The target was a ribbon-helix-helix domain-containing protein from Thermoprotei.

Target sequence: MKKRFGISISEDKYRVIDELSRKTNTARSLIVEKALEAYITAIKHKAEKHDCCGLIIVKYKKVSEEEITRKINKELVNAETHIHEGEVCVRIAYVKGSSDEIEKTITNLSSLVASVTFVPLD

Starting nanobody (VHH) binder, numbered sequentially along the chain: QVQLQESGGGLVQPGGSLRLSCAASGSTFNIDLMGWYRQVPGKERELVATISRGGFTDFADSARGRFTISRGNAKNTVYLQMNNLKPEDTAVYYCWSGNIYFPPDETWGQGTQVTVSS

The predicted pose of the binder on its target:
């Protein structure tokens, strides 16, 4: 069942949606709905404490692996990998635990690294 | 868009205190982290302190024990209380905000000067 309502968006975003619709032969409403799925997921994770899982992705340089390891709650980590490309490194940790524990880990990492983000997988 | 407005910088003597404020406006729902960076001319910006939407905090080693960070009632204003200030704390202080969800997004304030000198 679909509902209708009006929205007002910037001209540049409208042009992108219209162009994508033409190039992919995809309805503009479907493109918007897919974008909303990502945003709604973020709302749910922000609105309530819950158990979840996902990826913590860290990009860094000039920071030792040991320093980063000290900022990560090891009890959350089920798997991880490290990728090194020149002076930039990426550490990816699959974590499982409470949303509060994950948020605290992100906060601790943000004091040390240039970029940290969380990708929910639940 | 998020806009960040800093205030509270100024001149202070060594050992003194200052409180910086940063108010976020606009699309603030996407702000998961707020914090402060500082920059001495000719050097890279360095993190001072961060605070999450949930209230978790962390600090750079140079600030730990002397500075505190807190959120206002609406959670879109953050404060940096700087105590026992030293000449090496002299810098332009920038408010920063970011999200923790992909895609990453961040916003910087215009900066406020803090000068610690006799």
């Amino acid at each position: 069942m679909k509902k209708r309502f009006g929205i007002s968006i910037s001209e540049d975003k409208y042009r992108v949606i219209d162009e994508l619709s033409r190039k992919t032969n995809t309805a503009r409403s479907l493109i918007v709905e897919k974008a909303l799925e990502a945003y709604i997921t973020a709302i749910k994770h922000k609105a309530e404490k819950h158990d979840c899982c996902g990826l913590i992705i860290v990009k860094y340089k000039k920071v030792s692996e040991e320093e980063i390891t000290r900022k990560i709650n090891k009890e959350l980590v089920n798997a991880e990998t490290h990728i090194h490309e020149g002076e930039v490194c990426v550490r990816i940790a699959y974590v499982k635990g409470s949303s509060d524990e994950i948020e605290k880990t992100i906060t601790n990492l943000s004091s040390l690294v240039a970029s940290v983000t969380f990708v929910p997988l639940d | 868009q998020v806009q960040l407005q800093e205030s509270g910088g100024g001149l202070v003597q060594p050992g003194g205190s200052l409180r910086l404020s940063c108010a976020a406006s606009g699309s603030t729902f996407n702000i998961d982290l707020m914090g402060w960076y500082r920059q001495v001319p000719g050097k890279e910006r360095e993190l001072v302190a961060t605070i999450s939407r949930g209230g978790f905090t962390d600090f750079a080693d140079s600030a730990r024990g002397r500075f505190t960070i807190s959120r206002g009632n609406a959670k879109n204003t953050v404060y940096l209380q700087m105590n026992n200030l030293k000449p090496e704390d002299t810098a332009v202080y920038y408010c920063w905000s970011g999200n923790i969800y992909f895609p990453p997004d961040e916003t910087w304030g215009q900066g406020t000067q803090v000068t610690v000198s006799s």

All structures and binding outcomes were computed predictions, not measurements.

## Design 1

The binder substitution p.Ile100Leu altered a CDR3 residue that lay against target Ile106 and hydrogen-bonded through its backbone to target Thr117 and Phe118. Under this substitution, predicted affinity moved downward, so the starting sequence remained the working design. The variant could not be placed reliably on the target. Because the two residues are isomers, side-chain shape probably mattered.

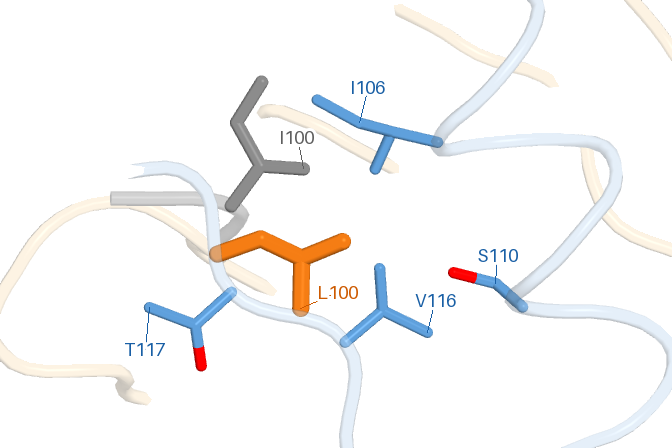
Binder p.Ile100Leu is shown with the old side chain in gray, the new one in orange, and target Ile106, Ser110, Val116 and Thr117 in blue. These views use one predicted model apiece and draw its polar contacts as dashes; the text follows the consensus of the predictions, so the two can differ.

## Design 2

Here p.Thr57Gln was paired with p.Tyr101Trp. Binder Thr57 (CDR2) had grazed target Thr107 and Asn108, while Tyr101 (CDR3) had nestled against target Ala42, His45, Lys46, Phe118 and Pro120. In the model, the pair appeared to leave the nanobody worse at binding and was dropped. No dependable complex emerged, and the comparison could not separate the two effects.

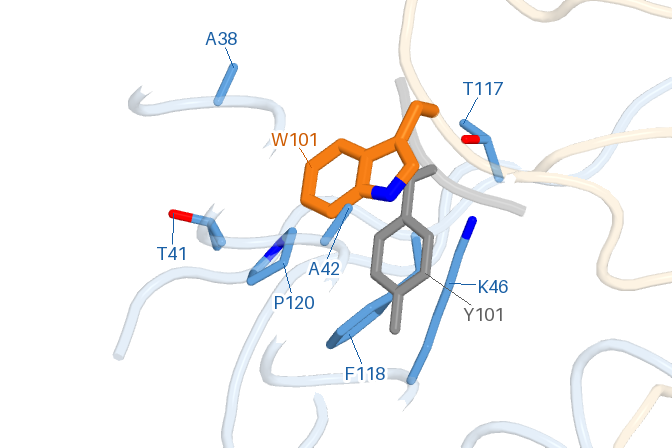
Binder p.Tyr101Trp is overlaid on the earlier pose near target Ala42, Lys46 and Phe118.

## Design 3

The substitution p.Phe59Trp enlarged a CDR2 residue with no consistent target contact. Once it was introduced, the predicted interaction weakened, and phenylalanine was kept. The variant's placement was uncertain, and the contacts did not explain the loss.

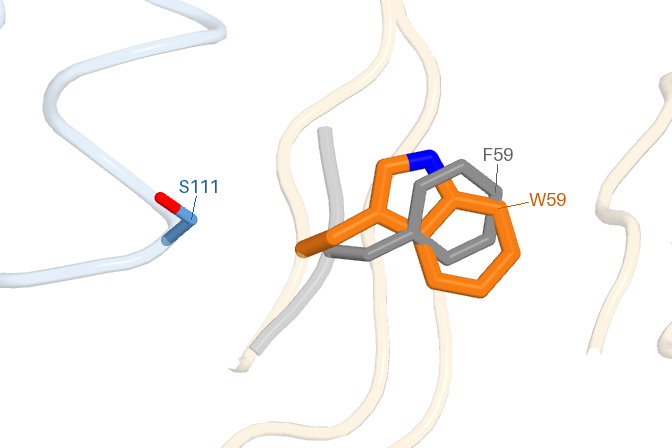
Binder p.Phe59Trp is overlaid on the earlier pose near target Ser111.

## Design 4

In CDR2, p.Phe56Ile removed a ring that had lain across target Asp100, Glu103, Lys104 and Thr107. Against the working design, the variant was predicted to be a poorer binder and was set aside. Its contacts were unresolved, but a smaller, branched side chain may have covered this helical surface less well than a flat ring.

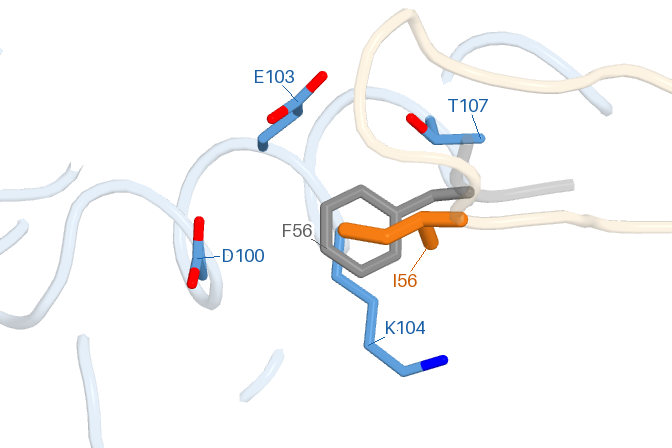
Binder p.Phe56Ile is shown with target Asp100, Glu103, Lys104 and Thr107.

## Design 5

This design combined p.Phe29Trp and p.Tyr101Trp. Binder Phe29 (CDR1) had touched target Tyr39, Ile43 and Lys46, adjoining the patch held by binder Tyr101. With both tryptophans in place, predicted binding fell, and neither was retained. No clear binding geometry was found. Either larger ring could have crowded the area around target Lys46.

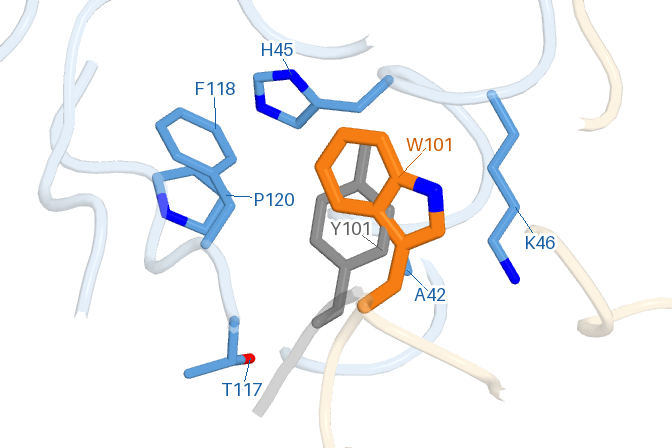
Binder p.Tyr101Trp is overlaid on the earlier pose near target His45, Lys46 and Phe118.

## Design 6

In CDR2, p.Ser52Arg replaced a serine that hydrogen-bonded to target Glu103 and touched target Thr107. Computed affinity moved downward, so serine stayed. The new contacts could not be assigned. Although arginine can pair with glutamate, it was probably too long for this close approach to the helix.

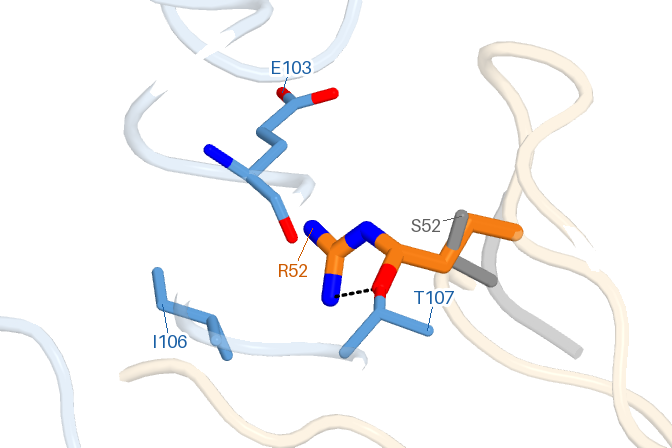
Binder p.Ser52Arg is shown with target Glu103, Ile106 and Thr107.

## Design 7

Together, p.Phe56Asp and p.Ile100Phe changed the binder's ring on the target Asp100–Thr107 stretch and its contact with target Ile106. In the model, they appeared to impair binding and were discarded. The complex was poorly defined. Repulsion between the new aspartate and target Asp100 and Glu103 was plausible, although neither substitution was isolated.

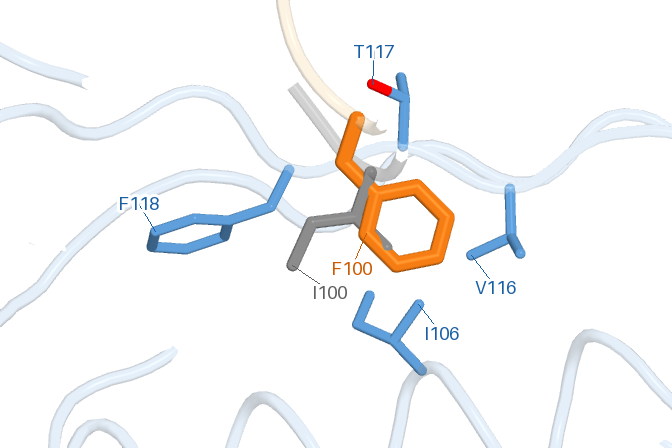
Binder p.Ile100Phe is overlaid on the earlier pose near target Ile106 and Phe118.

## Design 8

The substitution p.Asp58Asn neutralized a CDR2 residue that formed a salt bridge with target Lys71, touched target Asn108 and hydrogen-bonded to target Ser111. Against the working design, it was predicted to leave binding about unchanged and was not adopted. Asparagine lost the salt bridge but kept the bond to Ser111, touched target Thr107 and hydrogen-bonded to the Asn108 backbone. These gains may have offset the lost charge pair.

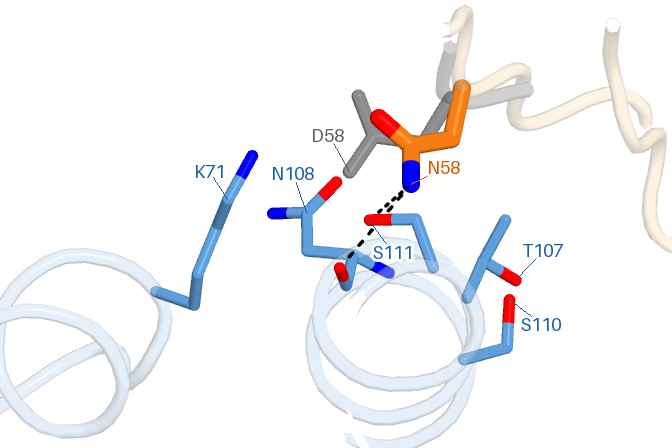
Binder p.Asp58Asn is shown with target Lys71, Thr107, Asn108 and Ser111.

## Design 9

Here p.Phe56Pro accompanied p.Phe102Leu. Binder Phe56 had covered the helix around target Glu103, whereas Phe102 (CDR3) had only brushed target Thr117 and Phe118. With the pair in place, modelled binding fell, and the working design stood. No trustworthy pose resulted. Proline may have cost helix coverage or distorted CDR2, but its share of the loss was unknown.

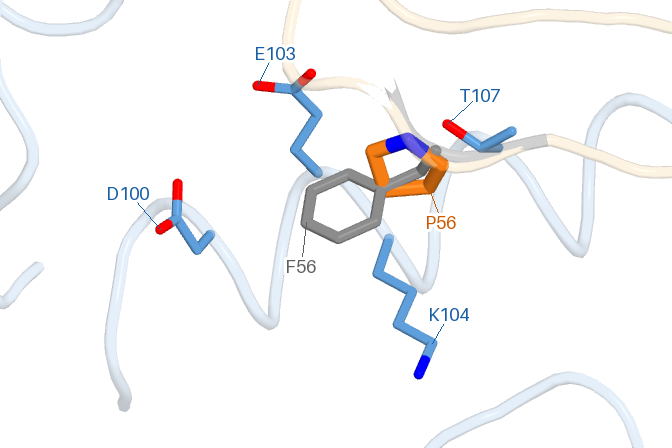
Binder p.Phe56Pro is overlaid on the earlier pose near target Asp100, Glu103, Lys104 and Thr107.

## Design 10

The substitutions p.Leu33Tyr (CDR1) and p.Ile100Phe enlarged residues that had rested on target Thr107 and Ile106, respectively. Once they were introduced, the predicted interaction weakened, and both were dropped. Without a reliable structure, the loss could not be traced to either ring.

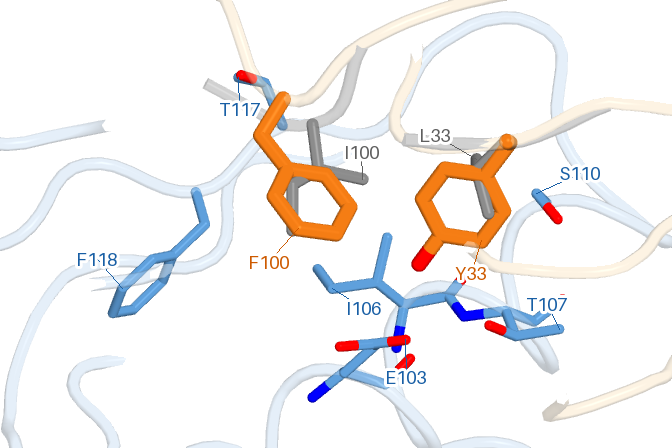
Binder p.Leu33Tyr and p.Ile100Phe are overlaid on the earlier pose near target Ile106, Thr107 and Phe118.

## Design 11

The substitution p.Tyr101Phe removed only the hydroxyl from the binder ring lying between target Ala42, His45 and Lys46 and target Phe118 and Pro120. Under it, predicted affinity moved downward, and tyrosine was kept. The variant's contacts were uncertain, but the result suggested a useful polar role for the hydroxyl.

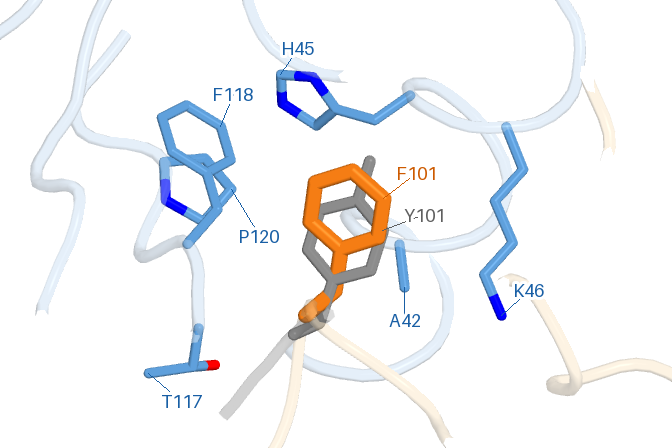
Binder p.Tyr101Phe is overlaid on the earlier pose near target His45, Lys46 and Phe118.

## Design 12

In CDR1, p.Phe29Gln and p.Leu33Thr made two hydrophobic positions polar. The first had contacted target Tyr39, Ile43 and Lys46, and the second target Thr107. The modelled variant appeared worse at binding and was not kept. It had no well-defined placement, and lost nonpolar packing at either site could have contributed.

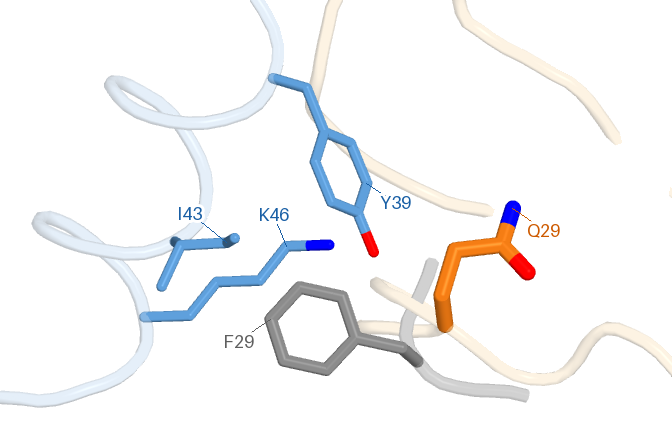
Binder p.Phe29Gln is overlaid on the earlier pose near target Tyr39, Ile43 and Lys46.

## Design 13

This time p.Tyr101Trp was made alone, replacing the binder ring beside target His45 and Phe118. Once it was introduced, the computed interaction weakened, and tyrosine again stayed. No credible pose was obtained. Taken with the phenylalanine result, this suggested that the site preferred both tyrosine's size and its hydroxyl.

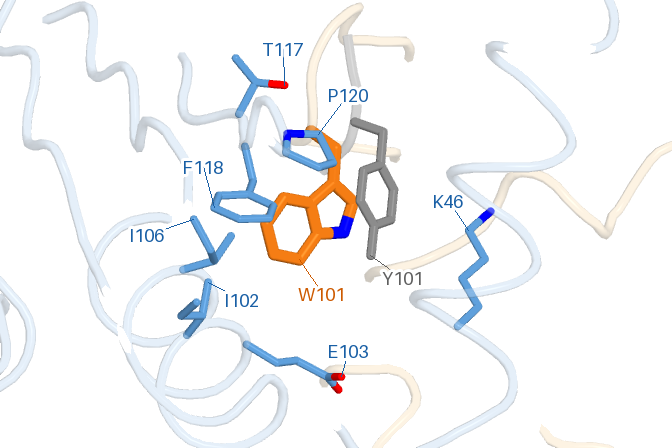
Binder p.Tyr101Trp is overlaid on the earlier pose near target Lys46, Ile106 and Phe118.

## Design 14

In CDR3, p.Gly98Lys added a long, charged side chain where glycine had made no lasting target contact. Against the working design, the variant was predicted to be a better binder, and it became the new working design. Lysine only skimmed target Ala114 and Val116, which hardly explained the gain. Replacing a flexible glycine may also have steadied the loop.

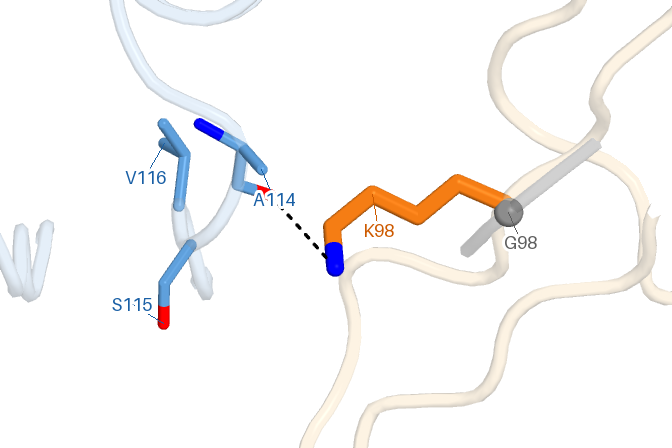
Binder p.Gly98Lys is shown with target Ala114, Ser115 and Val116.

## Design 15

On this background, p.Ile100Tyr replaced a binder residue that touched target Ile106 and shared a backbone hydrogen bond with target Phe118. With tyrosine in place, predicted binding rose, and the substitution was carried forward. Tyrosine kept both contacts and also packed against Phe118, while binder Phe102 gained its own backbone bond to that residue. The ring probably helped seat CDR3 along the target strand, with a reach that leucine lacked, although leucine had been tried without binder Lys98.

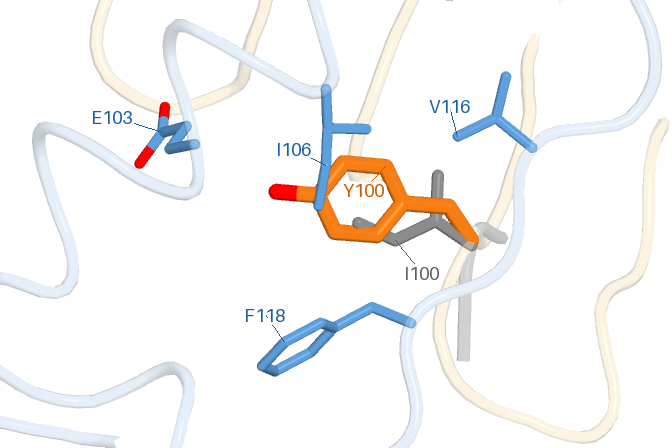
Binder p.Ile100Tyr is shown with target Glu103, Ile106, Val116 and Phe118.

## Design 16

The substitution p.Ser52Met replaced the binder serine that hydrogen-bonded to target Glu103 and lay against target Thr107. Under it, predicted affinity moved sharply downward, and serine was retained. The variant could not be positioned with confidence. As with arginine, a long side chain probably fitted poorly where a small hydroxyl-bearing one had sufficed.

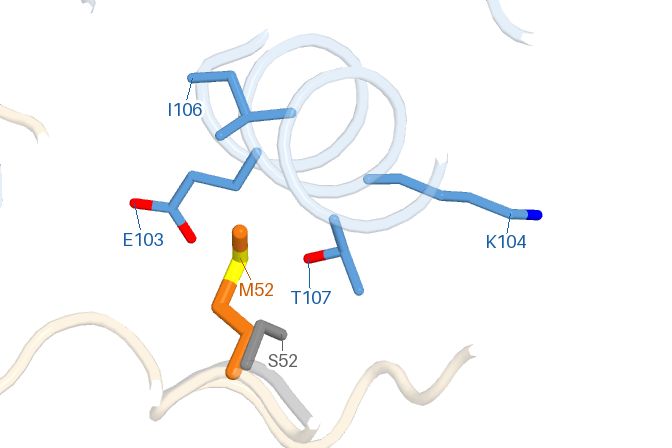
Binder p.Ser52Met is shown with target Glu103, Lys104, Ile106 and Thr107.

## Design 17

In CDR2, p.Gly55Ala added a methyl group to a residue that scarcely reached target Glu103. In the model, it appeared to leave the nanobody no better or worse at binding and was not adopted. Alanine made the same marginal contact, suggesting that the methyl had little to engage.

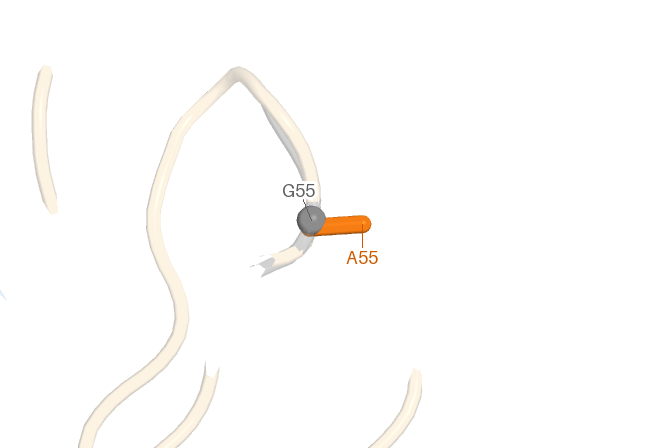
Binder p.Gly55Ala is shown with no target residue near enough to be drawn.

## Design 18

In CDR3, p.Pro104Leu replaced a proline resting on target Thr117. Once it was introduced, the predicted interaction weakened, so proline stayed. Leucine made only glancing contact with Thr117, and binder Phe102 lost its backbone bond to target Phe118, although binder Phe29 gained contact with target Tyr39. Proline's rigidity may have helped hold the loop against the strand.

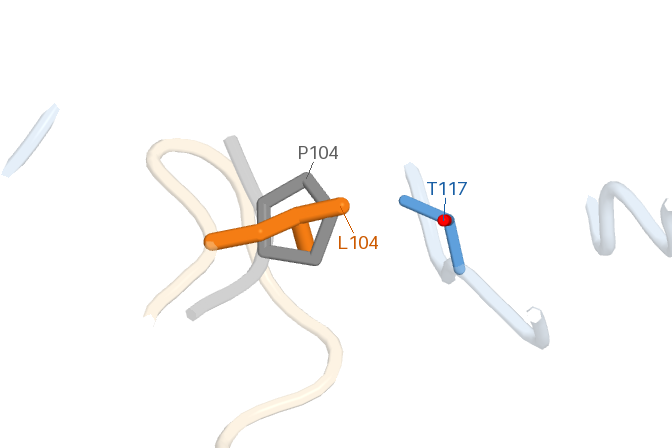
Binder p.Pro104Leu is shown with target Thr117.

## Design 19

This design combined p.Thr50Leu and p.Phe102Leu. Binder Thr50 (CDR2) had touched target Ser111, while binder Phe102 had packed against target Thr117 and Val119 and bonded to the target Phe118 backbone. Against the working design, the pair was predicted to give a better binder, and both were kept.

Binder Leu50 spread across target Thr107, Ser110 and Ser111. Binder Leu102 preserved the packing but not the backbone bond, and binder Pro104 lost its packing against target Thr117. Broader coverage of the helix may have outweighed these losses, but neither substitution was tested alone.

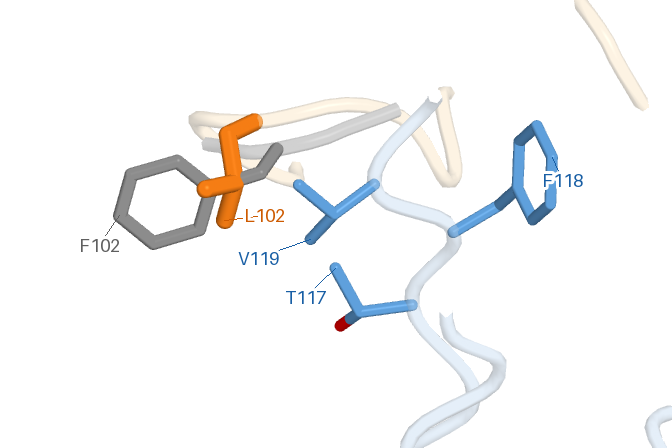
Binder p.Phe102Leu is shown with target Thr117, Phe118 and Val119.

## Overall design and target preferences

The best design carried p.Thr50Leu, p.Gly98Lys, p.Ile100Tyr and p.Phe102Leu. It was predicted to bind far better than the starting nanobody, and its interface was modelled with moderate confidence.

Final sequence: QVQLQESGGGLVQPGGSLRLSCAASGSTFNIDLMGWYRQVPGKERELVALISRGGFTDFADSARGRFTISRGNAKNTVYLQMNNLKPEDTAVYYCWSKNYYLPPDETWGQGTQVTVSS

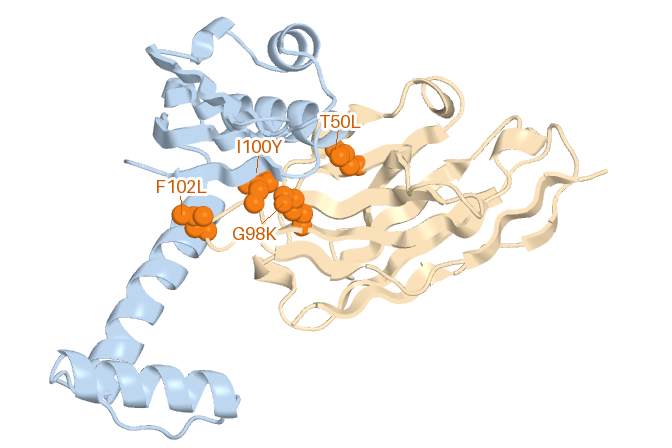
The final complex is shown with the target in pale blue, the binder in pale orange and the substituted side chains as orange spheres.

The predictions favored a CDR3 fitted along the target's Val116–Pro120 strand. Binder position 100 favored tyrosine against target Ile106 and Phe118. Position 101 also favored tyrosine, which hydrogen-bonded to target His45 in the final model. Binder Lys98, by then hydrogen-bonded to the target Ala114 backbone, was preferred to glycine, and binder Pro104 to leucine.

Along the target's Asp100–Ser111 helix, the predictions favored a small hydrogen-bonding serine at binder position 52 and an aromatic ring at 56, while 58 accepted aspartate or asparagine. Leucines at 50 and 102 were supported only as a pair. In CDR1, hydrophobic Phe29 and Leu33 remained on target Tyr39 and Thr107, and binder Asp32, never varied, kept its salt bridge to target Lys46.

The predictions disfavored long side chains at binder position 52, loss of the ring at 56, tryptophan at 59, leucine at 100, and either phenylalanine or tryptophan at 101.